Client: The target is an HK97 gp10 family phage protein from Pseudomonadota, possibly one domain of it: MTNAIEQAVEAKRAFGKTVCQRISENIAKLGFSVQTGITLPDFEAAEFSLVTDPYSQSQDLVGYWYNTGKQRIGQIKFHGDGSFYAEYDVVQPHPSKKQFFVEAINAWGQQDNIKTEAKLLDIPQ

The starting minibinder is: QSLAEKVKEALKNGELGEAKIYARLFFRGDEEIASSLVSYYARAKPEEQEKIFDKAVEIFRKKHQ

The predicted pose of the binder on its target:
């Protein structure tokens, strides 16, 4: 018997996989991909739930990604109006400095208009 | 420049990743408030965008009372 979350996930699977592919492409473009153990977003690995948006009060379908240490590293949200928002953060040590960077990848928009942003950002101490 | 000012400036400049990182710090690691702020800003109309940071602060205070 399929519950409401499973039905919502099925409705978003194809689009969600497209978003995950776009995020993976952006991770590859940042140029700090020599670190072993980086987990790319896999739509099927996300843990889905229904979450009330604190701003609009509507329910969103939200998938969460975790690293091996069970720290949340990303999420993908599908809003009721057909828009989406996704984020995926990879914390990396700098190759020549004693500091860390975040490979911050964001994706947002609509099914037929996916926008992405990928940046290396310092982690403030 | 304060963390609050950094969040607002990043949002106005369309720098969503930067805004999220600063918001995460400002809201003491509350990732849901920080990410929801950014995701809502990205889809909101301009008049809602101007108010979103103050609304996020209000939500944060109520959540952590």
């Amino acid at each position: 018997m399929t519950n409401a979350i499973e039905q919502a996930v099925e409705a978003k699977r194809a689009f969600g996989k497209t978003v995950c592919q776009r995020i993976s492409e952006n991770i590859a473009k940042l140029g700090f991909s020599v670190q072993t153990g980086i987990t790319l977003p896999d739509f099927e690995a996300a843990e889905f739930s229904l979450v009330t948006d604190p701003y609009s009060q509507s329910q969103d379908l939200v998938g969460y990604w975790y690293n091996t240490g069970k720290q949340r590293i990303g999420q993908i949200k599908f809003h009721g109006d057909g828009s989406f928002y996704a984020e995926y953060d990879v914390v990396q040590p700098h190759p020549s400095k004693k500091q860390f960077f975040v490979e911050a990848i964001n994706a947002w928009g609509q099914q037929d208009n996916i926008k992405t942003e990928a940046k290396l950002l310092d982690i403030p101490q | 420049q304060s963390l609050a000012e950094k969040v607002k400036e990043a949002l106005k400049n369309g720098e969503l990743g930067e805004a999220k990182i600063y918001a995460r710090l400002f809201f003491r690691g509350d990732e849901e408030i920080a990410s929801s702020l950014v995701s809502y800003y990205a889809r909101a109309k301009p008049e809602e965008q101007e108010k979103i940071f103050d609304k996020a602060v209000e939500i944060f205070r109520k959540k952590h009372q």

Where does it sit?

Consultant: Mainly its helices 2 and 3 lie against the target's strands and loops, meeting aromatic Y55, Y85 and W108 and acidic E87 and D89. All structures and outcomes here are computed, not measured. Each step is compared with the reference, the best design so far.

Client: Are the substitutions E32W and L37R bad news for binding? Binder E32 hydrogen-bonds to target Y64, and L37 grazes target Y55.

Consultant: Yes, very bad news in the prediction. No reliable pose emerges, so contacts cannot explain it.

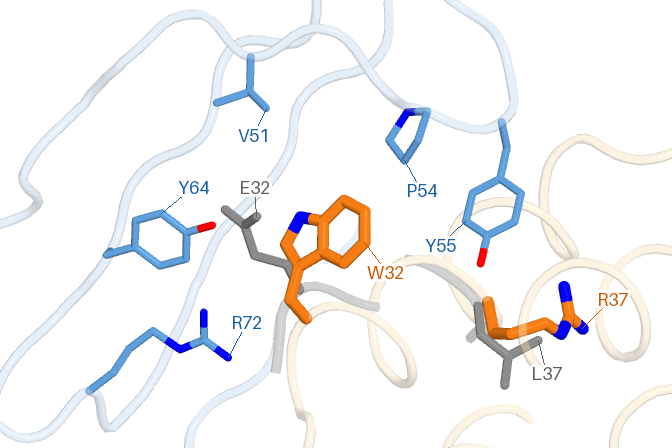
E32W and L37R near target P54, Y55 and Y64, with old side chains gray, new ones orange and target residues blue. Throughout, dashed lines are the polar contacts of just the one model drawn; the description keeps to bonds found in a majority of the models.

Client: Binder K20 pairs with target E87 and D89, while E31 pairs with target R72 but lies near E87. True or false: K20R with E31R binds less tightly than the reference.

Consultant: False; predicted binding is far tighter, and this becomes the reference. R20 keeps both salt bridges and adds hydrogen bonds to target N106 and the I105 backbone. R31 pairs with target D89 and bonds to R72's backbone, despite their like charges. Both arginines plausibly suit this acidic patch, though their contributions aren't separated.

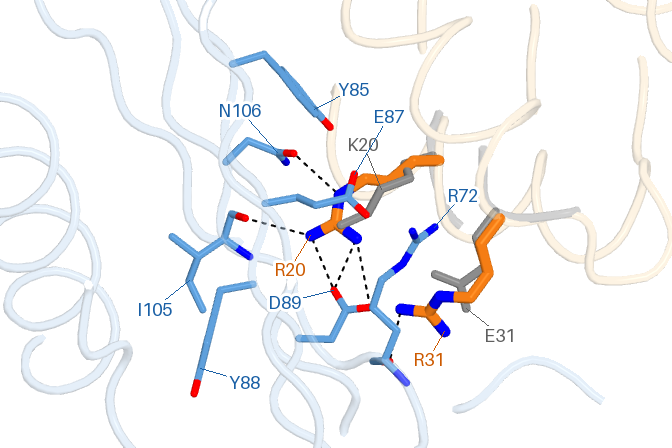
K20R and E31R with target R72, E87, D89, I105 and N106.

Client: Binder R20 holds that network, and S35 hydrogen-bonds to target Q75 and E87. Claim: R20M with S35D binds better. Agree or disagree?

Consultant: Disagree; it is predicted to bind far worse, with no dependable placement. Removing a positive charge and adding a negative one near target E87 may be responsible.

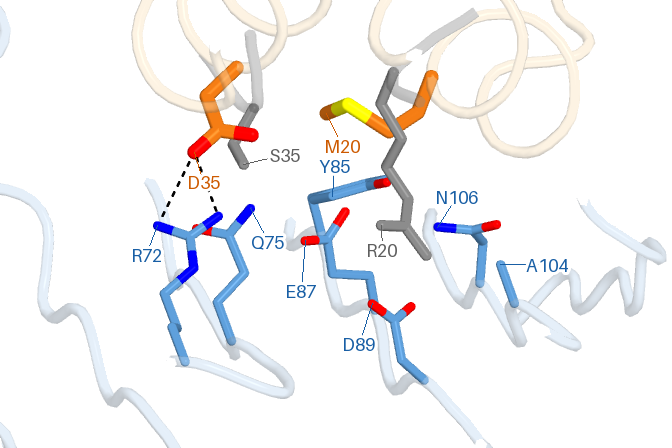
R20M and S35D with target Q75, E87 and D89.

Client: Is R20N with S36W bad news? Binder R20 bridges the target's acids, and S36 rests against target P54 and Y55.

Consultant: Yes, computed binding falls sharply. W36 keeps that packing and hydrogen-bonds to target D53. N20 bonds to target Y85 and E87, but the lost salt bridges probably matter more.

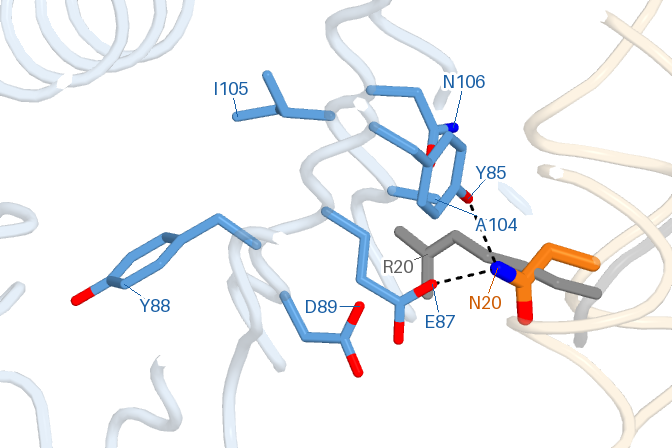
R20N with target Y85, E87 and D89.

Client: Binder E32 contacts target Y64 and R72, and A42 touches target W108. True or false: E32F with A42I binds less tightly.

Consultant: False; it is modelled to bind far more tightly and becomes the reference, retaining both arginines. F32 lies against target V51 and P54, while I42 reaches target Y85 as well as W108. Fuller hydrophobic contact at either or both positions likely helps.

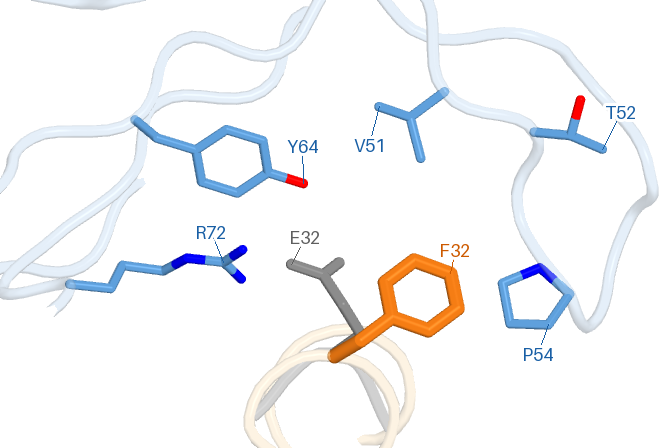
E32F with target V51, P54, Y64 and R72.

Client: Binder S35 bonds to target Q75 and E87, and I42 spans target Y85 and W108. Would you agree that S35D with I42A binds better?

Consultant: No, predicted binding is far worse. D35 pairs with target R72 but sits near negative E87, and A42 loses target Y85. Either could hurt.

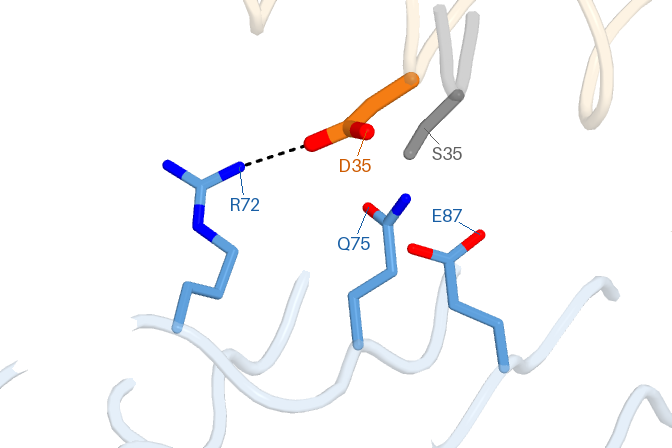
S35D with target R72, Q75 and E87.

Client: With those same contacts at stake, is S35Q with I42E bad news?

Consultant: Yes, expected binding drops steeply, and the pose is uncertain. Glutamine may be too long, and glutamate probably suits the aromatic patch poorly.

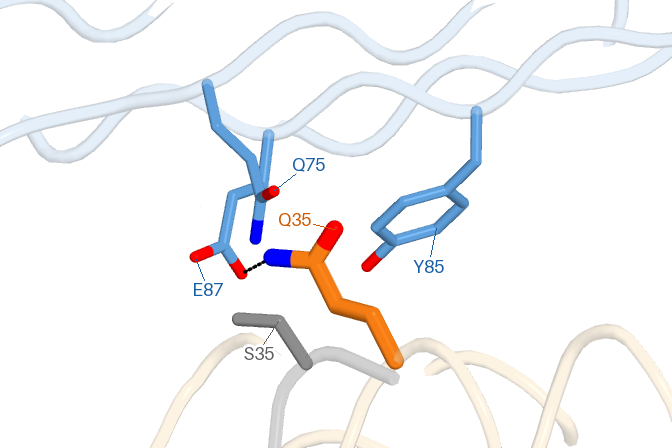
S35Q with target Q75, Y85 and E87.

Client: Binder R20 engages target E87, D89 and N106, while L37 skims target Y55. True or false: R20L with L37F binds less tightly.

Consultant: True, far less tightly by prediction, with no settled pose. Leucine cannot supply arginine's polar bonds, a likely cost.

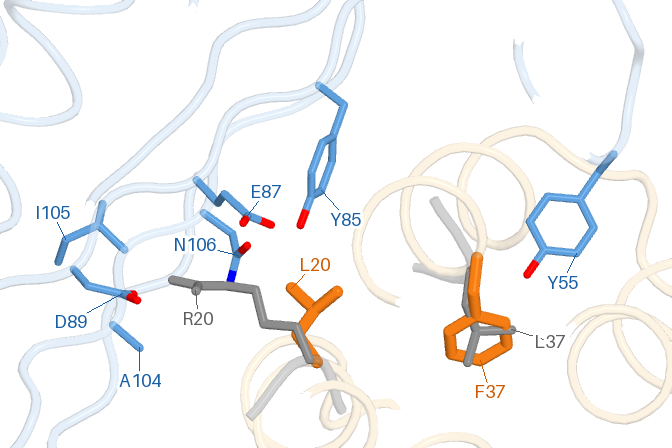
R20L and L37F laid onto the earlier design's pose, with target Y55, E87 and D89.

Client: Binder S39 bonds to target K77 and touches Y85; binder R43 bonds to target H79 and pairs with D81. Claim: S39M with R43I binds better.

Consultant: I disagree; computed binding is far worse, without a trustworthy pose. Two hydrophobic side chains presumably cannot replace those polar links.

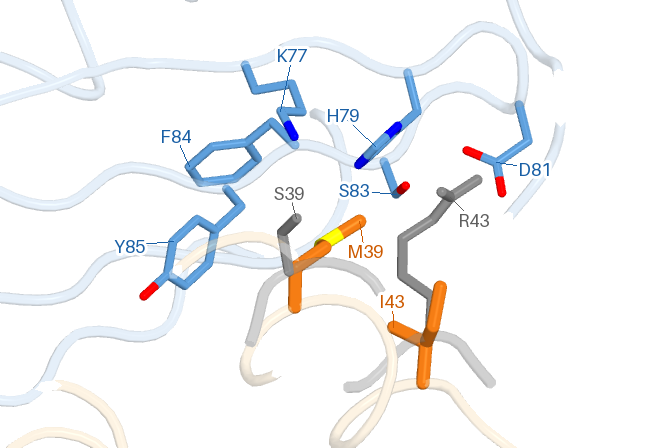
S39M and R43I with target K77, H79, D81 and Y85.

Client: Binder G17's backbone bonds to target E117, and R20 pairs with the acidic patch. Is G17R with R20F bad news?

Consultant: Yes, predicted binding is much weaker, and the placement is unclear. Crowding at 17 or lost charge at 20 could explain it.

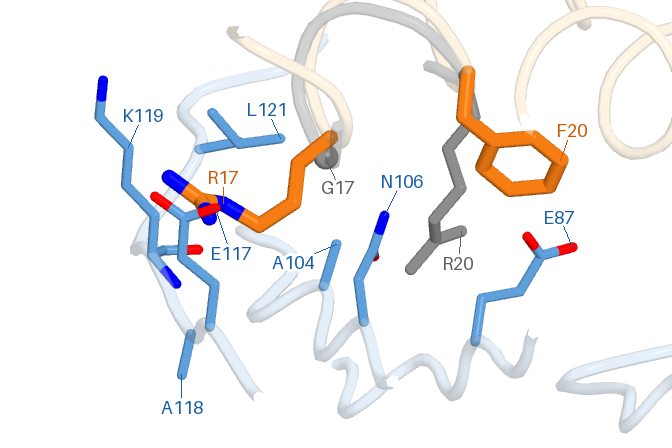
G17R and R20F with target E87, N106, E117 and K119.

Client: Binder L37 brushes target Y55, and V38 rests on target Y85. True or false: L37A with V38A binds less tightly.

Consultant: True, by a large predicted margin, with no reliable pose. The shorter alanines may give up contact with Y85 or weaken the binder's own core.

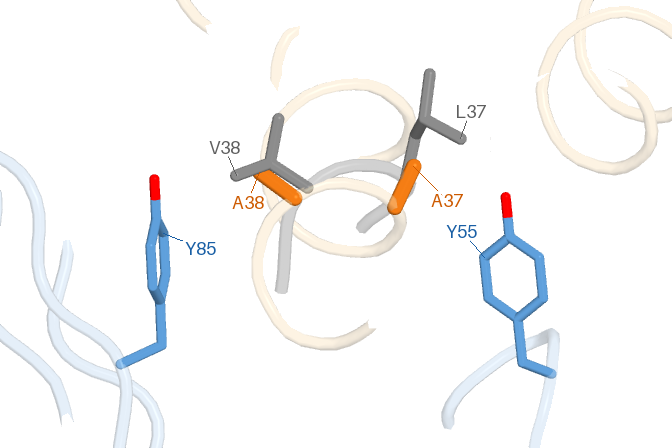
V38A and L37A with target Y55 and Y85.

Client: Binder Y22 makes no consistent target contact, while F32 lies on target V51 and P54. Claim: Y22K with F32Y beats the reference.

Consultant: Disagree; it is modelled to bind worse. Y32 keeps the packing and adds a hydrogen bond to target T52's backbone, and K22 finds no regular partner. These contacts don't explain the decline.

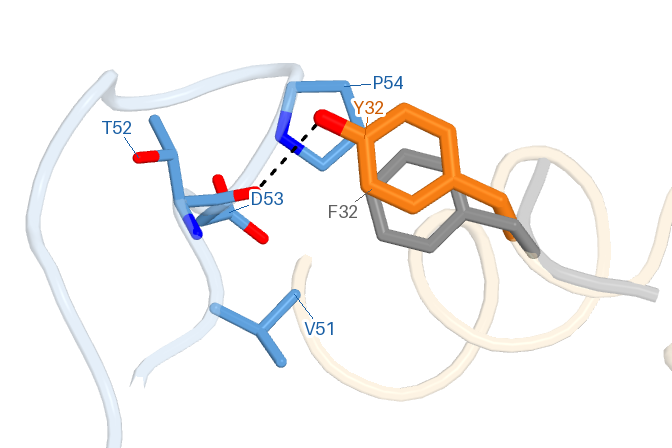
F32Y with target V51, T52 and P54.

Client: Is Y40F with I42A bad news? Binder Y40 leans on target Y55, and I42 on target Y85 and W108.

Consultant: Yes, expected binding is far weaker. F40 still meets Y55, but A42 reaches only W108. The smaller hydrophobic contact is a plausible cause, though the missing hydroxyl at 40 may contribute.

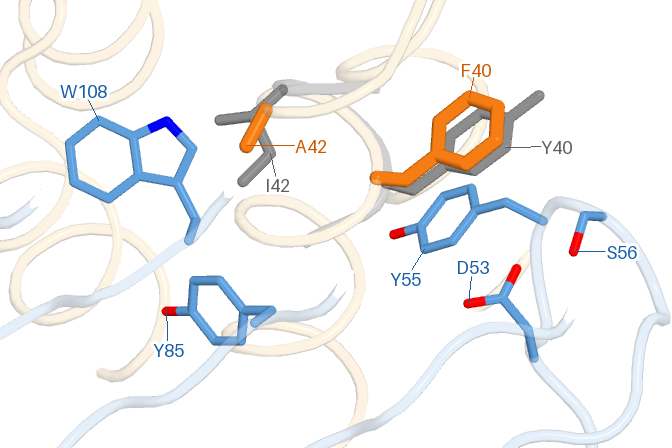
Y40F and I42A with target Y55, Y85 and W108.

Client: Binder R24 pairs with target D89, and F32 covers target V51 and P54. True or false: R24K with F32Y binds less tightly.

Consultant: True, much less tightly in the model. K24 pairs with both target E87 and D89, and Y32 keeps its packing, but binder R20 loses its bond to target Y88's backbone. The neighbouring network may be disturbed.

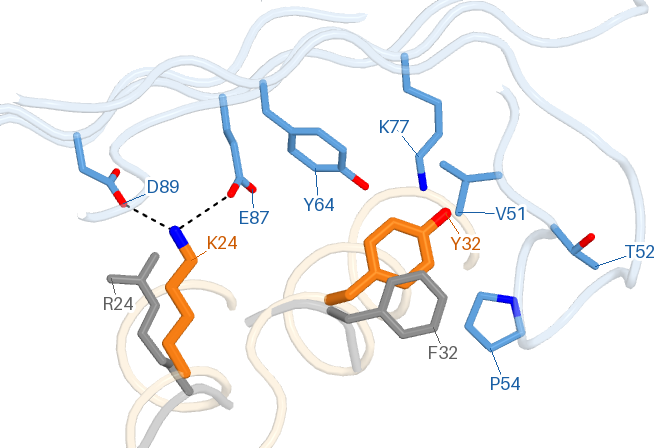
F32Y and R24K with target V51, P54, E87 and D89.

Client: Binder G17 bonds through its backbone to target E117, and I42 sits on the aromatic patch. Would you agree that G17S with I42M binds better?

Consultant: No, computed binding is far worse. M42 keeps both aromatic contacts, and S17 adds bonds to target A104, N106 and E117. Yet binder R20 loses its bonds to the target backbone, suggesting that serine may nudge it aside.

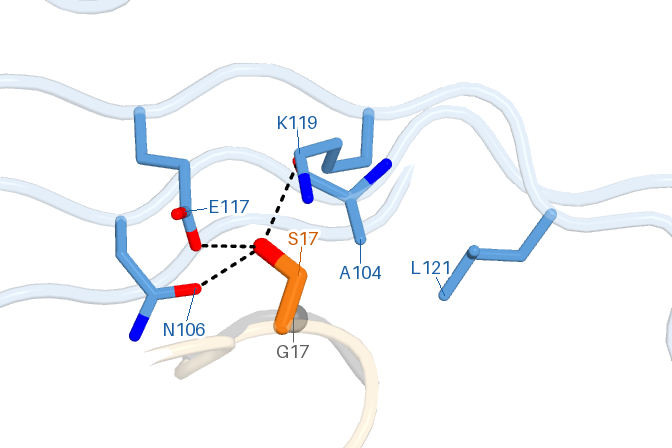
G17S with target A104, N106, E117 and K119.

Client: Binder V38 touches target Y85, and Y40 touches target Y55. Is V38L with Y40F bad news?

Consultant: Yes, predicted binding suffers greatly. Both contacts persist, but binder S35 loses target E87, and binder I21 loses target L121. The larger leucine might shift the fit, though neither substitution is isolated.

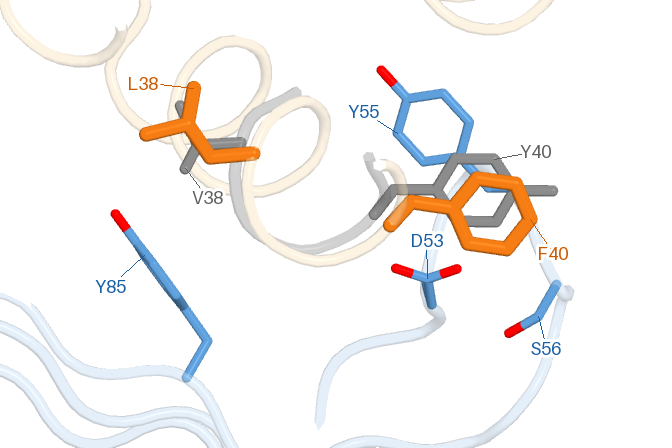
Y40F and V38L with target Y55 and Y85.

Client: Binder R31 contacts target R72 and pairs with D89, while L37 just reaches target Y55. True or false: R31E with L37A binds less tightly.

Consultant: True; modelled binding is far weaker. E31 pairs with R72 instead of D89, and A37 still grazes Y55. The D89 bridge may be the more valuable one, or leucine may support the binder's fold.

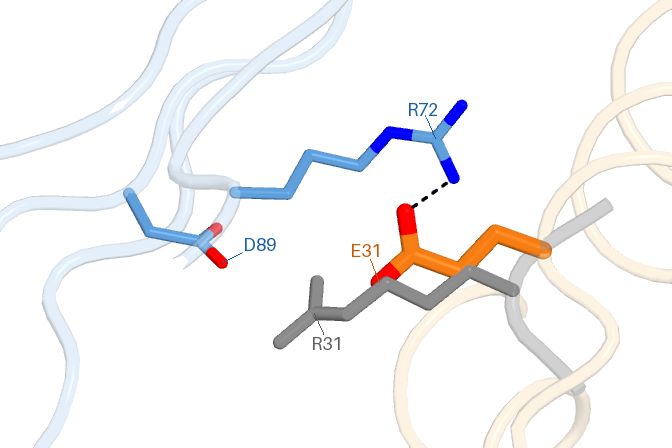
R31E with target R72 and D89.

Client: Binder G14, in a loop, skims target E117, and S36 rests on target P54 and Y55. Claim: G14N with S36D binds better.

Consultant: Disagree; it is expected to bind far worse. N14 only brushes target W108 and E117. D36 pairs with target K77 but gives up its packing, and binder R20 and R24 lose bonds. The new salt bridge apparently cannot compensate.

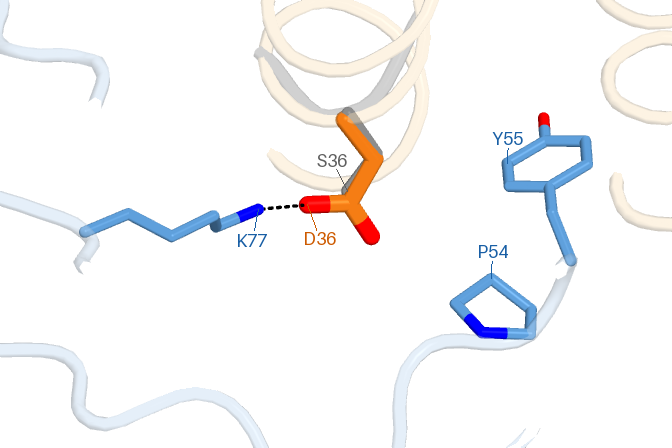
S36D with target P54, Y55 and K77.

Client: Which design comes out best overall?

Consultant: The one carrying K20R, E31R, E32F and A42I, predicted to bind far better than the start, with a confidently modelled interface: QSLAEKVKEALKNGELGEARIYARLFFRGDRFIASSLVSYYIRAKPEEQEKIFDKAVEIFRKKHQ

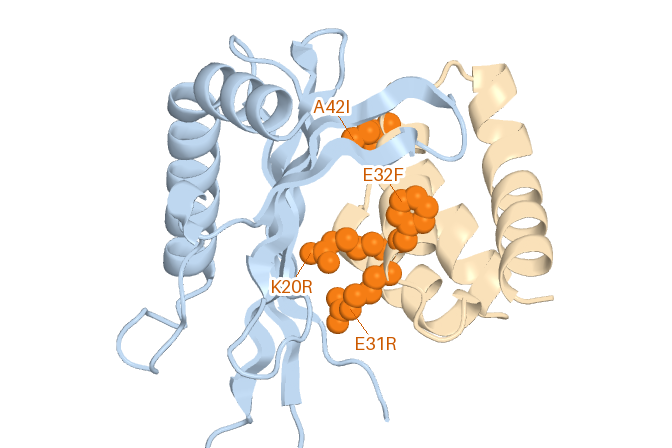
The final complex, with the target pale blue, the binder pale orange, and K20R, E31R, E32F and A42I as orange spheres.

Client: So what does this target want from a binder?

Consultant: The predictions favor arginines at binder positions 20, 24 and 31, facing the target's acidic E87 and D89, with R20 also bonding to target N106 and the nearby backbone. They favor hydrophobic contact around that patch: phenylalanine at 32 on target V51 and P54, valine at 38 on Y85, isoleucine at 42 across Y85 and W108, and tyrosine at 40, alongside helix 4, on Y55.

They also favor keeping binder G17 and serines 35, 36 and 39 small, with binder R43 reaching target H79 and D81. Substitutions came in pairs, so individual effects are inferred, but the predictions argue against replacing R20 or L37, shrinking I42, enlarging the small residues, or putting acids at 31, 35, 36 or 42. An extra hydrogen bond or salt bridge does not ensure better predicted binding.